The target is a crAss001_48 related protein from Streptococcus equi, or possibly one domain of it. Its site is a helical surface where acidic and basic side chains lie among hydrophobic ones.

Target sequence: MMFKKRIKDGKNHAIITGGAGYKTEDNKMKPHQKRFVEEYRQLTQRLSKLDKMLKKYAQGTLGFEPDCPIRLLQEQRRVMSEYVDILEARAKFEGVDLE

The binder is an antibody Fv with a heavy chain (HC) and a light chain (LC), numbered sequentially along each chain.

Starting design: VH: EVKLHQSGAELVNPGASVKISCKAPGYNVTKNALEWVKQRPGHGLEWIGEINTNTGYTNYNEKFKDKATFTADTSSNTAYMQLSSLTSDDSAVYYCAKDRIRYWGQGTTVTVSS VL: DIELTQSPSSMYASLGERVTITCKASQDGNHYLNWFQQKPGKSPKTLIYHTAVLMDGVPSRFSGSGSGQDYSLIISSLEFEDMGIYYCLQKHGRTYTFGGGTKLELK

Co-folded model of the target and the binder:
Amino acid sequence: MMFKKRIKDGKNHAIITGGAGYKTEDNKMKPHQKRFVEEYRQLTQRLSKLDKMLKKYAQGTLGFEPDCPIRLLQEQRRVMSEYVDILEARAKFEGVDLE
Amino acid sequence: EVKLHQSGAELVNPGASVKISCKAPGYNVTKNALEWVKQRPGHGLEWIGEINTNTGYTNYNEKFKDKATFTADTSSNTAYMQLSSLTSDDSAVYYCAKDRIRYWGQGTTVTVSS
Amino acid sequence: DIELTQSPSSMYASLGERVTITCKASQDGNHYLNWFQQKPGKSPKTLIYHTAVLMDGVPSRFSGSGSGQDYSLIISSLEFEDMGIYYCLQKHGRTYTFGGGTKLELK
Repeated sequence: MMFKKRIKDGKNHAIITGGAGYKTEDNKMKPHQKRFVEEYRQLTQRLSKLDKMLKKYAQGTLGFEPDCPIRLLQEQRRVMSEYVDILEARAKFEGVDLE
Repeated sequence: EVKLHQSGAELVNPGASVKISCKAPGYNVTKNALEWVKQRPGHGLEWIGEINTNTGYTNYNEKFKDKATFTADTSSNTAYMQLSSLTSDDSAVYYCAKDRIRYWGQGTTVTVSS
Repeated sequence: DIELTQSPSSMYASLGERVTITCKASQDGNHYLNWFQQKPGKSPKTLIYHTAVLMDGVPSRFSGSGSGQDYSLIISSLEFEDMGIYYCLQKHGRTYTFGGGTKLELK
């Protein structure tokens, strides 16, 4: 039995490559670009929260002691910041408005 | 546009210390690291290290860890680099740079006389 | 240690000529590679970041390309104002490394 993307289940299952790479006349942004923008928003929000926590730690005003070494959390912040920078560069190459 | 303003030129004696300032743009939670760079004629450019001006965490090039000390004053948006035990090899133009070295300060010339 | 080797170290080129400057990394880095220009007595000016993203206000005759260890800065048609020294820099993990520079002179 060959499940080409066009056989009964295959056409409706295997041909559905929707989302990524398809466009609609009413939307300048493809579905994968919308997911990309949402990923960027979520990452930036999480980075902001981590940065605020680390600032409070450096000031001695954090109300708890982190369970992991502070240097590891600083490294996590650095990696997240690099990821943000990459997403912003990708937006330039792909013509996506990050707002 | 990011604008960085550095303190003026320094003429100093060997063995002394000097402190260079860099006034950086306001807070950006995703882009708040500030970089320091040394430029000497014939020796090119060298990355000295960075400071997160928000949290005060530092990361030094191993070559400079005993030469340079970074601090920051978030209330004035100013970063500082202190160079200690100055020798003629420390005579250079020093730059601050921001946003993963996309924006440069105007430079501060340090001249160590004998 | 990661090294960046720029080629050529200096060159002469005519107005309107296509100029290519290369930067070779000793290891595959994390792909954060910038190009900047420095004119005599002036501070550096970044032209390109992330290999190929033009900084705002940089003329479109400038472009960058590359991957892995091999990167290029291209000036499609040389203008008088393009003379100066060109440098690459790359971020490797937590550190930055600079190329030795390429002096571009009008001939």

Every structure and binding effect here is computed, and however reasonable it looks, none has been measured. Binder residues carry HC or LC, and unlabelled residues are the target's. Each variant is compared with the parent, the best design so far.

The first variant changes V to S at HC position 29, K to H at HC 31 and R to Y at LC 94. HC V29 rests against S48 and D51, its backbone hydrogen-bonded to R77, while HC K31 forms a salt bridge with E88 and LC R94 one with E75. The variant is predicted to bind much worse. No reliable pose emerges, so removing the salt bridges is only a possible cause.

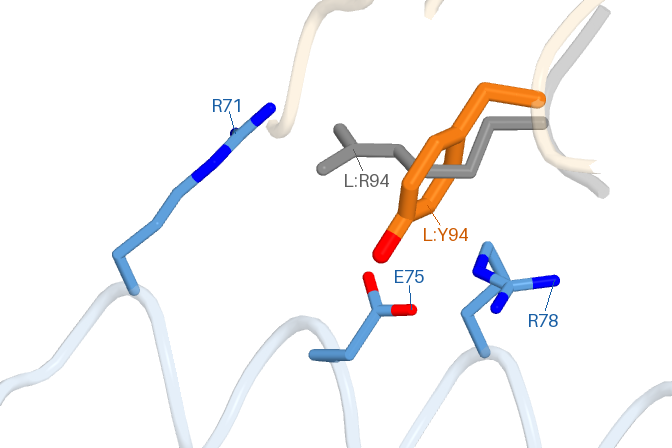
R to Y at LC 94, overlaid on the parent's pose near R71, E75 and R78, with the old side chain gray, the new one orange and target residues blue. Each close-up shows one of several predicted models, with close polar atoms joined by dashes; some don't hold up in repeat predictions, and the text doesn't count them.

Next come N to P at HC position 54 and Y to R at HC 57, both in CDR-H2, with R to P at LC 94. HC N54 hydrogen-bonds to D51, HC Y57 lies against Q74, and LC R94 pairs with E75. This combination comes out far behind in the prediction, with no trustworthy placement. Proline cannot donate a hydrogen bond and restricts the backbone, so it may distort either loop.

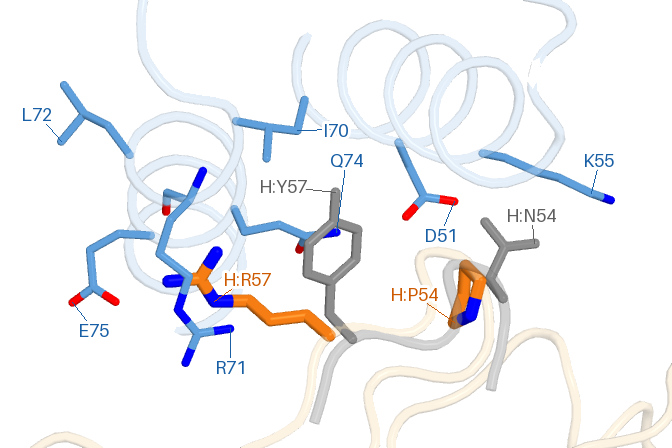
Y to R at HC 57 and N to P at HC 54, overlaid on the parent's pose near D51, K55, Q74 and E75.

Another variant pairs Y to F at LC position 49, a framework residue grazing K92, with R to S at LC 94, the partner of E75. It is predicted to diminish binding sharply. The pose is again uncertain, leaving no contacts to explain the drop.

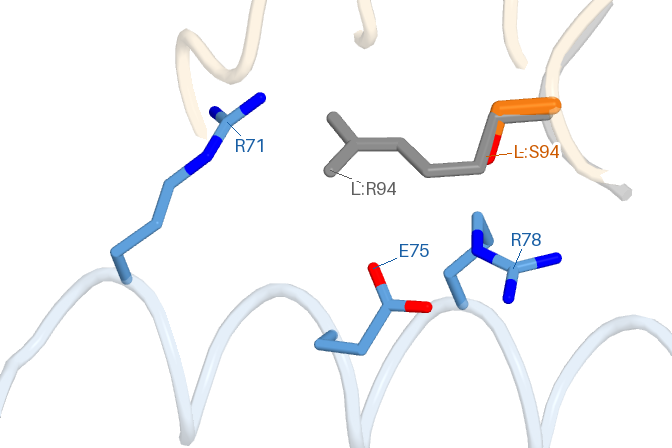
R to S at LC 94, overlaid on the parent's pose near R71, E75 and R78.

Now the HC takes V to K at position 29, N to Y at 52 and Y to Q at 57. HC V29 contacts S48, D51 and R77, HC N52 only brushes D51 and R77, and HC Y57 leans on Q74. The variant is predicted to bind better and becomes the parent. In a shifted pose, HC K29 hydrogen-bonds to Y40, HC Y52 lies against R77, and HC Q57 keeps the Q74 contact while hydrogen-bonding to R77. HC K31 gains a salt bridge with D51, although HC Y27 loses its hydrogen bond there. Fuller engagement of R77 may help, but the mutations share the credit.

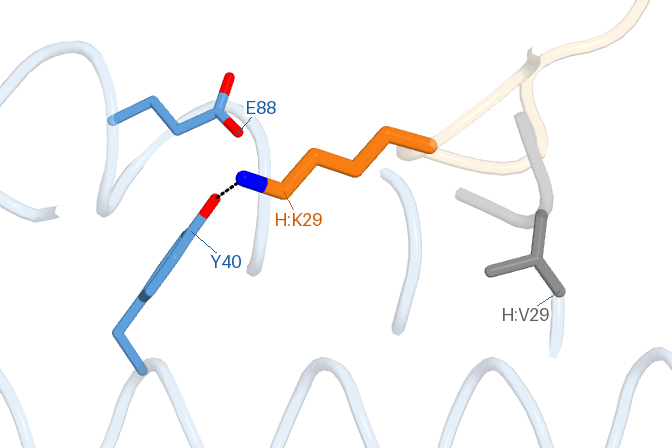
V to K at HC 29 with Y40 and E88, the old binder overlaid on the new pose.

On this parent, T to D at HC position 55 accompanies H to F at LC 31. HC T55 touches L54 and hydrogen-bonds to R77, while LC H31 has no lasting target contact. The pair is predicted to boost binding, and both are kept. HC D55 retains L54, hydrogen-bonds to Q74 and forms a salt bridge with R77, though HC K31 loses its bridge to D51. LC F31 stays off the target. A carboxylate beside R77 is the likelier explanation, but is not tested alone.

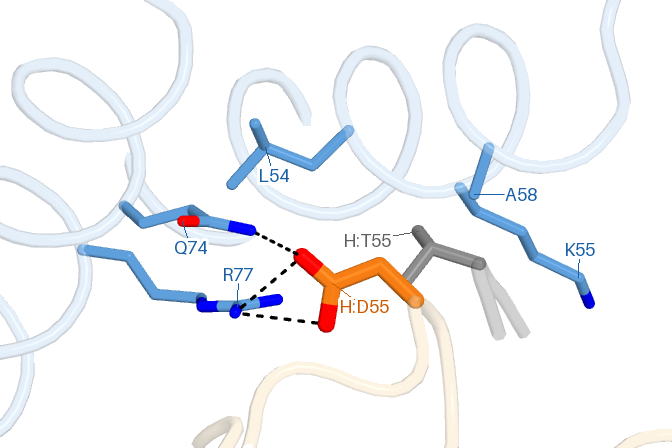
T to D at HC 55, among L54, K55, A58, Q74 and R77.

The following variant combines R to Y at HC position 102 with Y to D at LC 49. HC R102, in CDR-H3, is salt-bridged to D85, and LC Y49 skims K92. Predicted binding is much worse. The binder adopts a different pose, with LC D49 bridging to K92 and HC Y102 making no stable contact. The new charge pair apparently cannot offset the other changes.

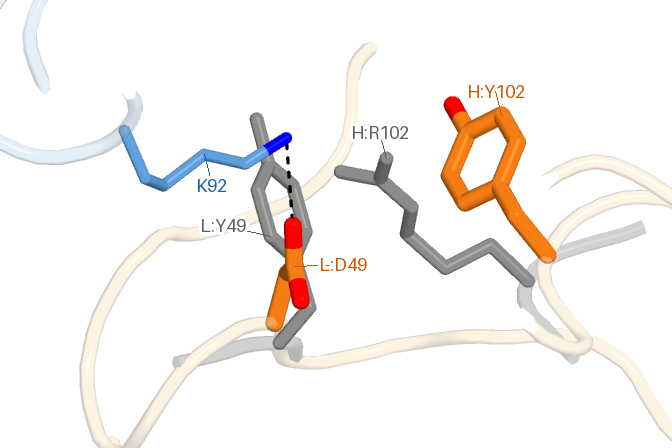
Y to D at LC 49 and R to Y at HC 102, with K92, the old binder overlaid on the new pose.

In the LC, L to W at position 54 is tried with R to E at 94. LC L54 makes no persistent contact, while LC R94 pairs with E75 but also sits against the like-charged R78. The prediction is essentially unchanged, so the parent stays. The pose shifts, and LC W54 reaches I16, T17 and G18. LC E94 bridges to R78 but lies near E75. Either charge at this position meets one attraction and one repulsion, which may explain the tie.

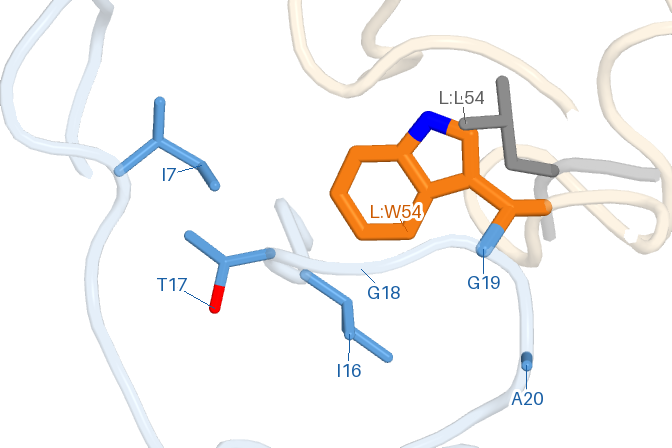
L to W at LC 54, near I16, T17 and G18.

Two conservative mutations follow, D to E at HC position 55 and V to I at LC 53. HC D55 engages L54, Q74 and R77, and LC V53 rests on K92 and F93. The variant comes out level in the prediction and is not kept. With a shift in pose, HC E55 preserves the polar bonds and also touches K55, while LC I53 adds A89. Both sites seem to accept an extra carbon when the chemistry is preserved.

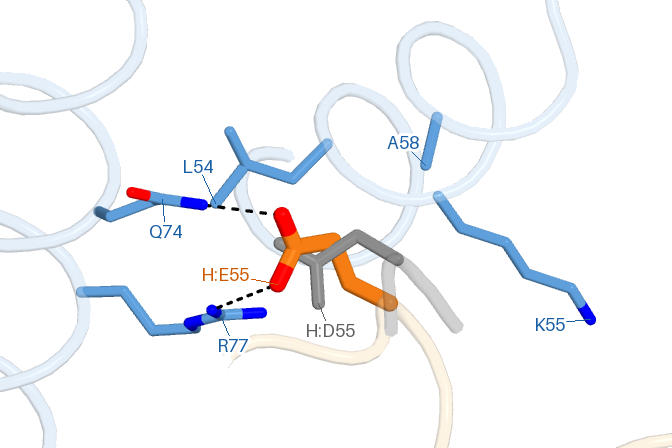
D to E at HC 55, among L54, K55, A58, Q74 and R77.

The HC then receives N to S at positions 32 and 54. HC N32 lightly contacts S81, and HC N54 hydrogen-bonds to D51 and lies against K55. This variant comes out ahead in the prediction and becomes the parent. HC S32 still only grazes S81, but HC S54 hydrogen-bonds to both D51 and R77. HC R100 trades a salt bridge with D85 for a hydrogen bond to S81. A small hydroxyl that can donate and accept plausibly suits the space between opposite charges, though either serine could contribute.

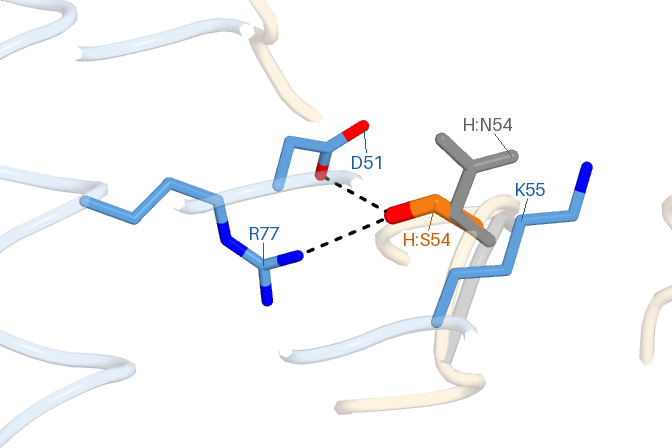
N to S at HC 54, with D51, K55 and R77.

The next mutations are R to W at HC position 100, Y to R at LC 32 and H to R at LC 50. HC R100 hydrogen-bonds to the side chain and backbone of S81, LC Y32 brushes D85, and LC H50 hydrogen-bonds to D85 and touches A89. Together they are predicted to diminish binding greatly. HC W100 still contacts S81 and D85, without the hydrogen bonds. Both new arginines bridge to E82, and LC R50 also to D85. Exposed salt bridges often gain little over solvation, and may not repay the lost bonds.

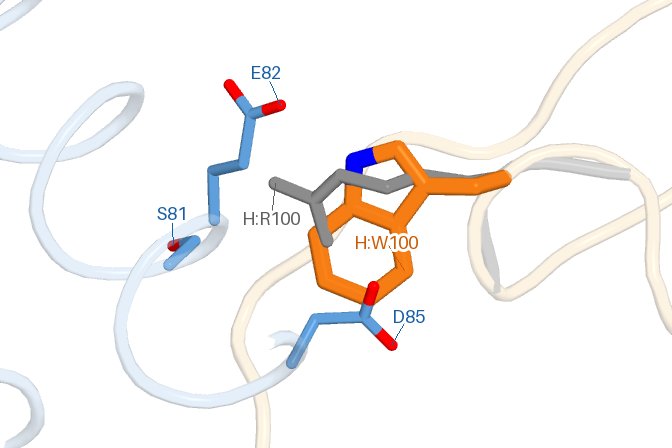
R to W at HC 100 with S81, E82 and D85, the old binder overlaid on the new pose.

Y to F at LC position 49 returns, now with R to T at LC 94. As before, LC Y49 skims K92 and LC R94 lies between E75 and R78. The variant is predicted to bind about as well as the parent, which is retained. LC F49 has no steady contact, and LC T94 just reaches R78. The E75 salt bridge therefore looks dispensable here. The similar serine variant fared far worse on the starting design, perhaps because that interface had less support from the HC.

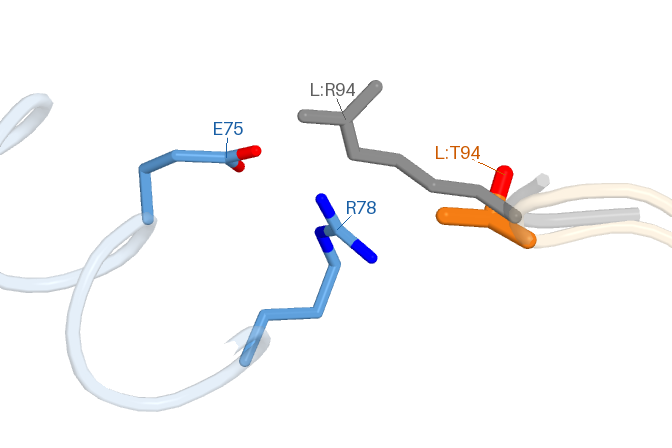
R to T at LC 94, beside E75 and R78.

R to Y at HC position 102 is also revisited, alongside K to R at LC 91. In this parent HC R102 only grazes E88, and LC K91 sits near the like-charged R78. The variant falls far behind in the prediction and has no dependable pose. These sparse contacts do not explain the loss. Both variants with HC Y102 fare badly, which casts suspicion on it without isolating it.

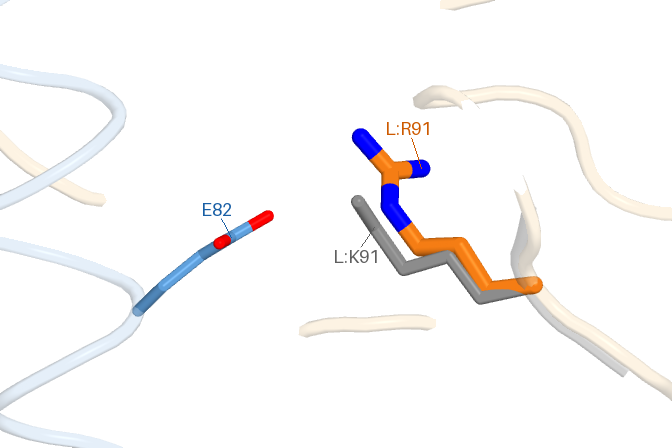
K to R at LC 91, overlaid on the parent's pose near E82.

Three HC residues now revert to their starting identities: K to V at position 29, S to N at 54 and D to T at 55. HC K29 touches Y40, HC S54 bonds to D51 and R77, and HC D55 bonds to Q74 and R77. The result is predicted to bind far worse. The pose shifts, and HC V29 moves to L47, D51, R77 and S81. HC N54 keeps only its bond to D51, and HC T55 merely rests on L54 and K55. This supports the three parent residues as a group, probably in part through their hold on R77.

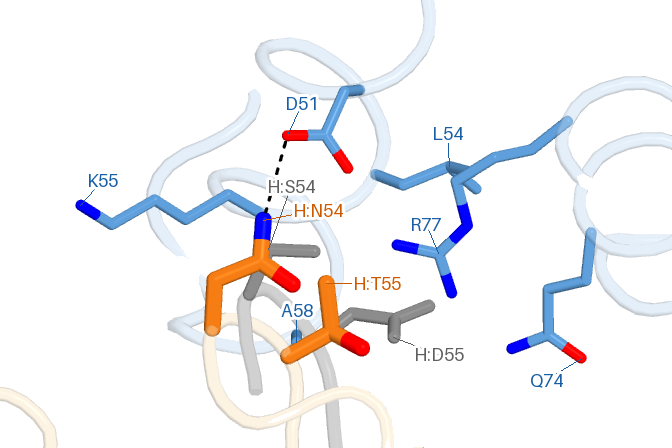
D to T at HC 55 and S to N at HC 54, near D51, L54, Q74 and R77.

The LC next takes Y to K at position 32, A to T at 52 and V to A at 53. LC Y32 brushes D85, LC A52 touches F93, and LC V53 covers K92 and F93. Predicted binding diminishes steeply. LC K32 bridges to E82 and LC T52 keeps F93, but LC A53 loses contact. Alanine may be too short for this patch, and once more a bridge to E82 brings no rescue.

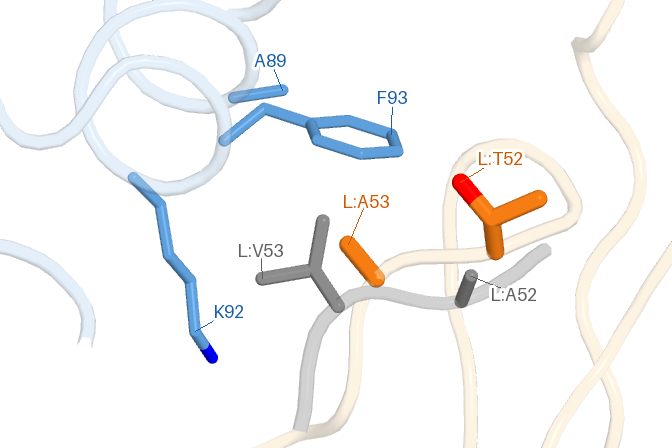
V to A at LC 53 and A to T at LC 52, near A89, K92 and F93.

Aromatic side chains enter with K to W at HC position 29 and V to Y at LC 53, replacing residues that contact Y40 and the K92 and F93 patch, respectively. This variant comes out far behind in the prediction. LC Y53 keeps both contacts, but HC W29 leaves Y40 and scarcely reaches D51. HC K31 gives up L47, S48 and D51 for a salt bridge with E88, suggesting that the tryptophan disturbs the seating of CDR-H1.

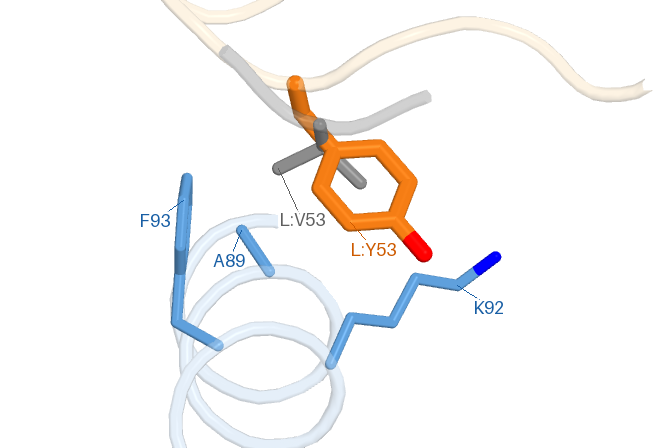
V to Y at LC 53, near A89, K92 and F93.

Another HC variant has K to W at position 31 and D to F at 55. HC K31 lies along L47, S48 and D51, while HC D55 touches L54 and bonds to Q74 and R77. It is predicted to bind much worse. HC W31 keeps those neighbours and adds S81 and a backbone hydrogen bond to R77. HC F55 touches its old partners without polar bonds, and HC S54 and HC Q57 both lose their hydrogen bonds to R77. Added bulk seems a poor substitute for that network.

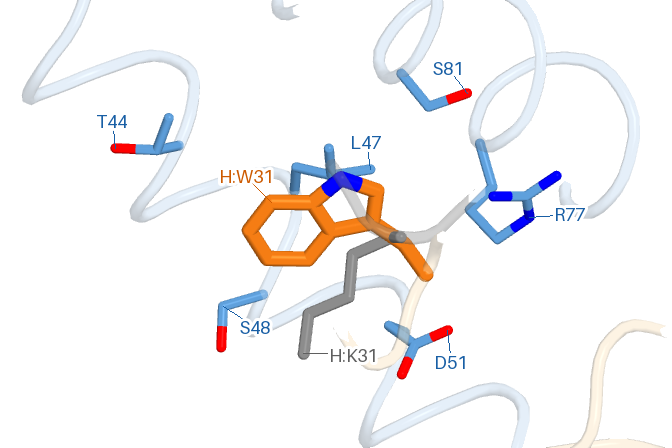
K to W at HC 31, near L47, S48, D51, R77 and S81.

The best design overall is thus the parent established by the two serine mutations. It carries HC K29, HC S32, HC Y52, HC S54, HC D55, HC Q57 and LC F31. It is predicted to bind far better than the start, with a confidently modelled interface.

Final design: VH: EVKLHQSGAELVNPGASVKISCKAPGYNKTKSALEWVKQRPGHGLEWIGEIYTSDGQTNYNEKFKDKATFTADTSSNTAYMQLSSLTSDDSAVYYCAKDRIRYWGQGTTVTVSS VL: DIELTQSPSSMYASLGERVTITCKASQDGNFYLNWFQQKPGKSPKTLIYHTAVLMDGVPSRFSGSGSGQDYSLIISSLEFEDMGIYYCLQKHGRTYTFGGGTKLELK

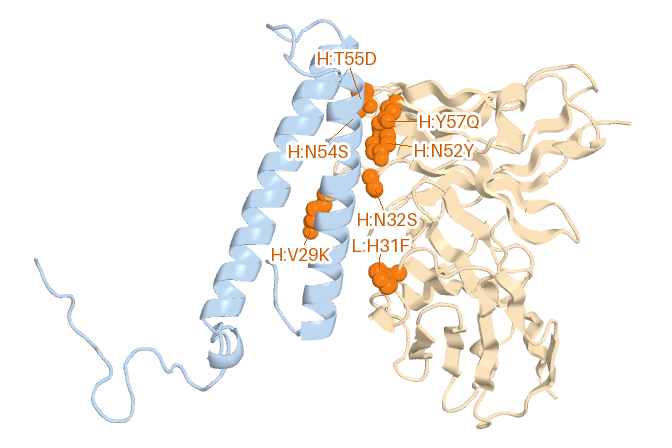
The whole final complex, with the target pale blue, the binder pale orange and side chains that differ from the start as orange spheres.

The predictions favor a binder that surrounds R77 with complementary CDR-H2 side chains: an acid at HC 55, either D or E, a small hydroxyl at HC 54 that also reaches D51, an amide at HC 57 and an aromatic ring at HC 52. In CDR-H1, they favor lysines at HC 29 and HC 31, lying against Y40 and the L47, S48 and D51 patch. The favored design also hydrogen-bonds to S81 through HC R100 and the backbone of HC T30, and to D85 through LC H50. Against K92 and F93, a medium branched side chain, V or I, suits LC 53, while LC 94 accepts R, E or T once the HC is improved.

With the caution that mutations always came in groups, the predictions disfavor tryptophan at HC 29, 31 or 100, tyrosine at HC 102, loss of the acid at HC 55, and extra positive charges aimed at E82. They favor preserving the polar bonds around R77 and S81 over adding bulk or salt bridges elsewhere.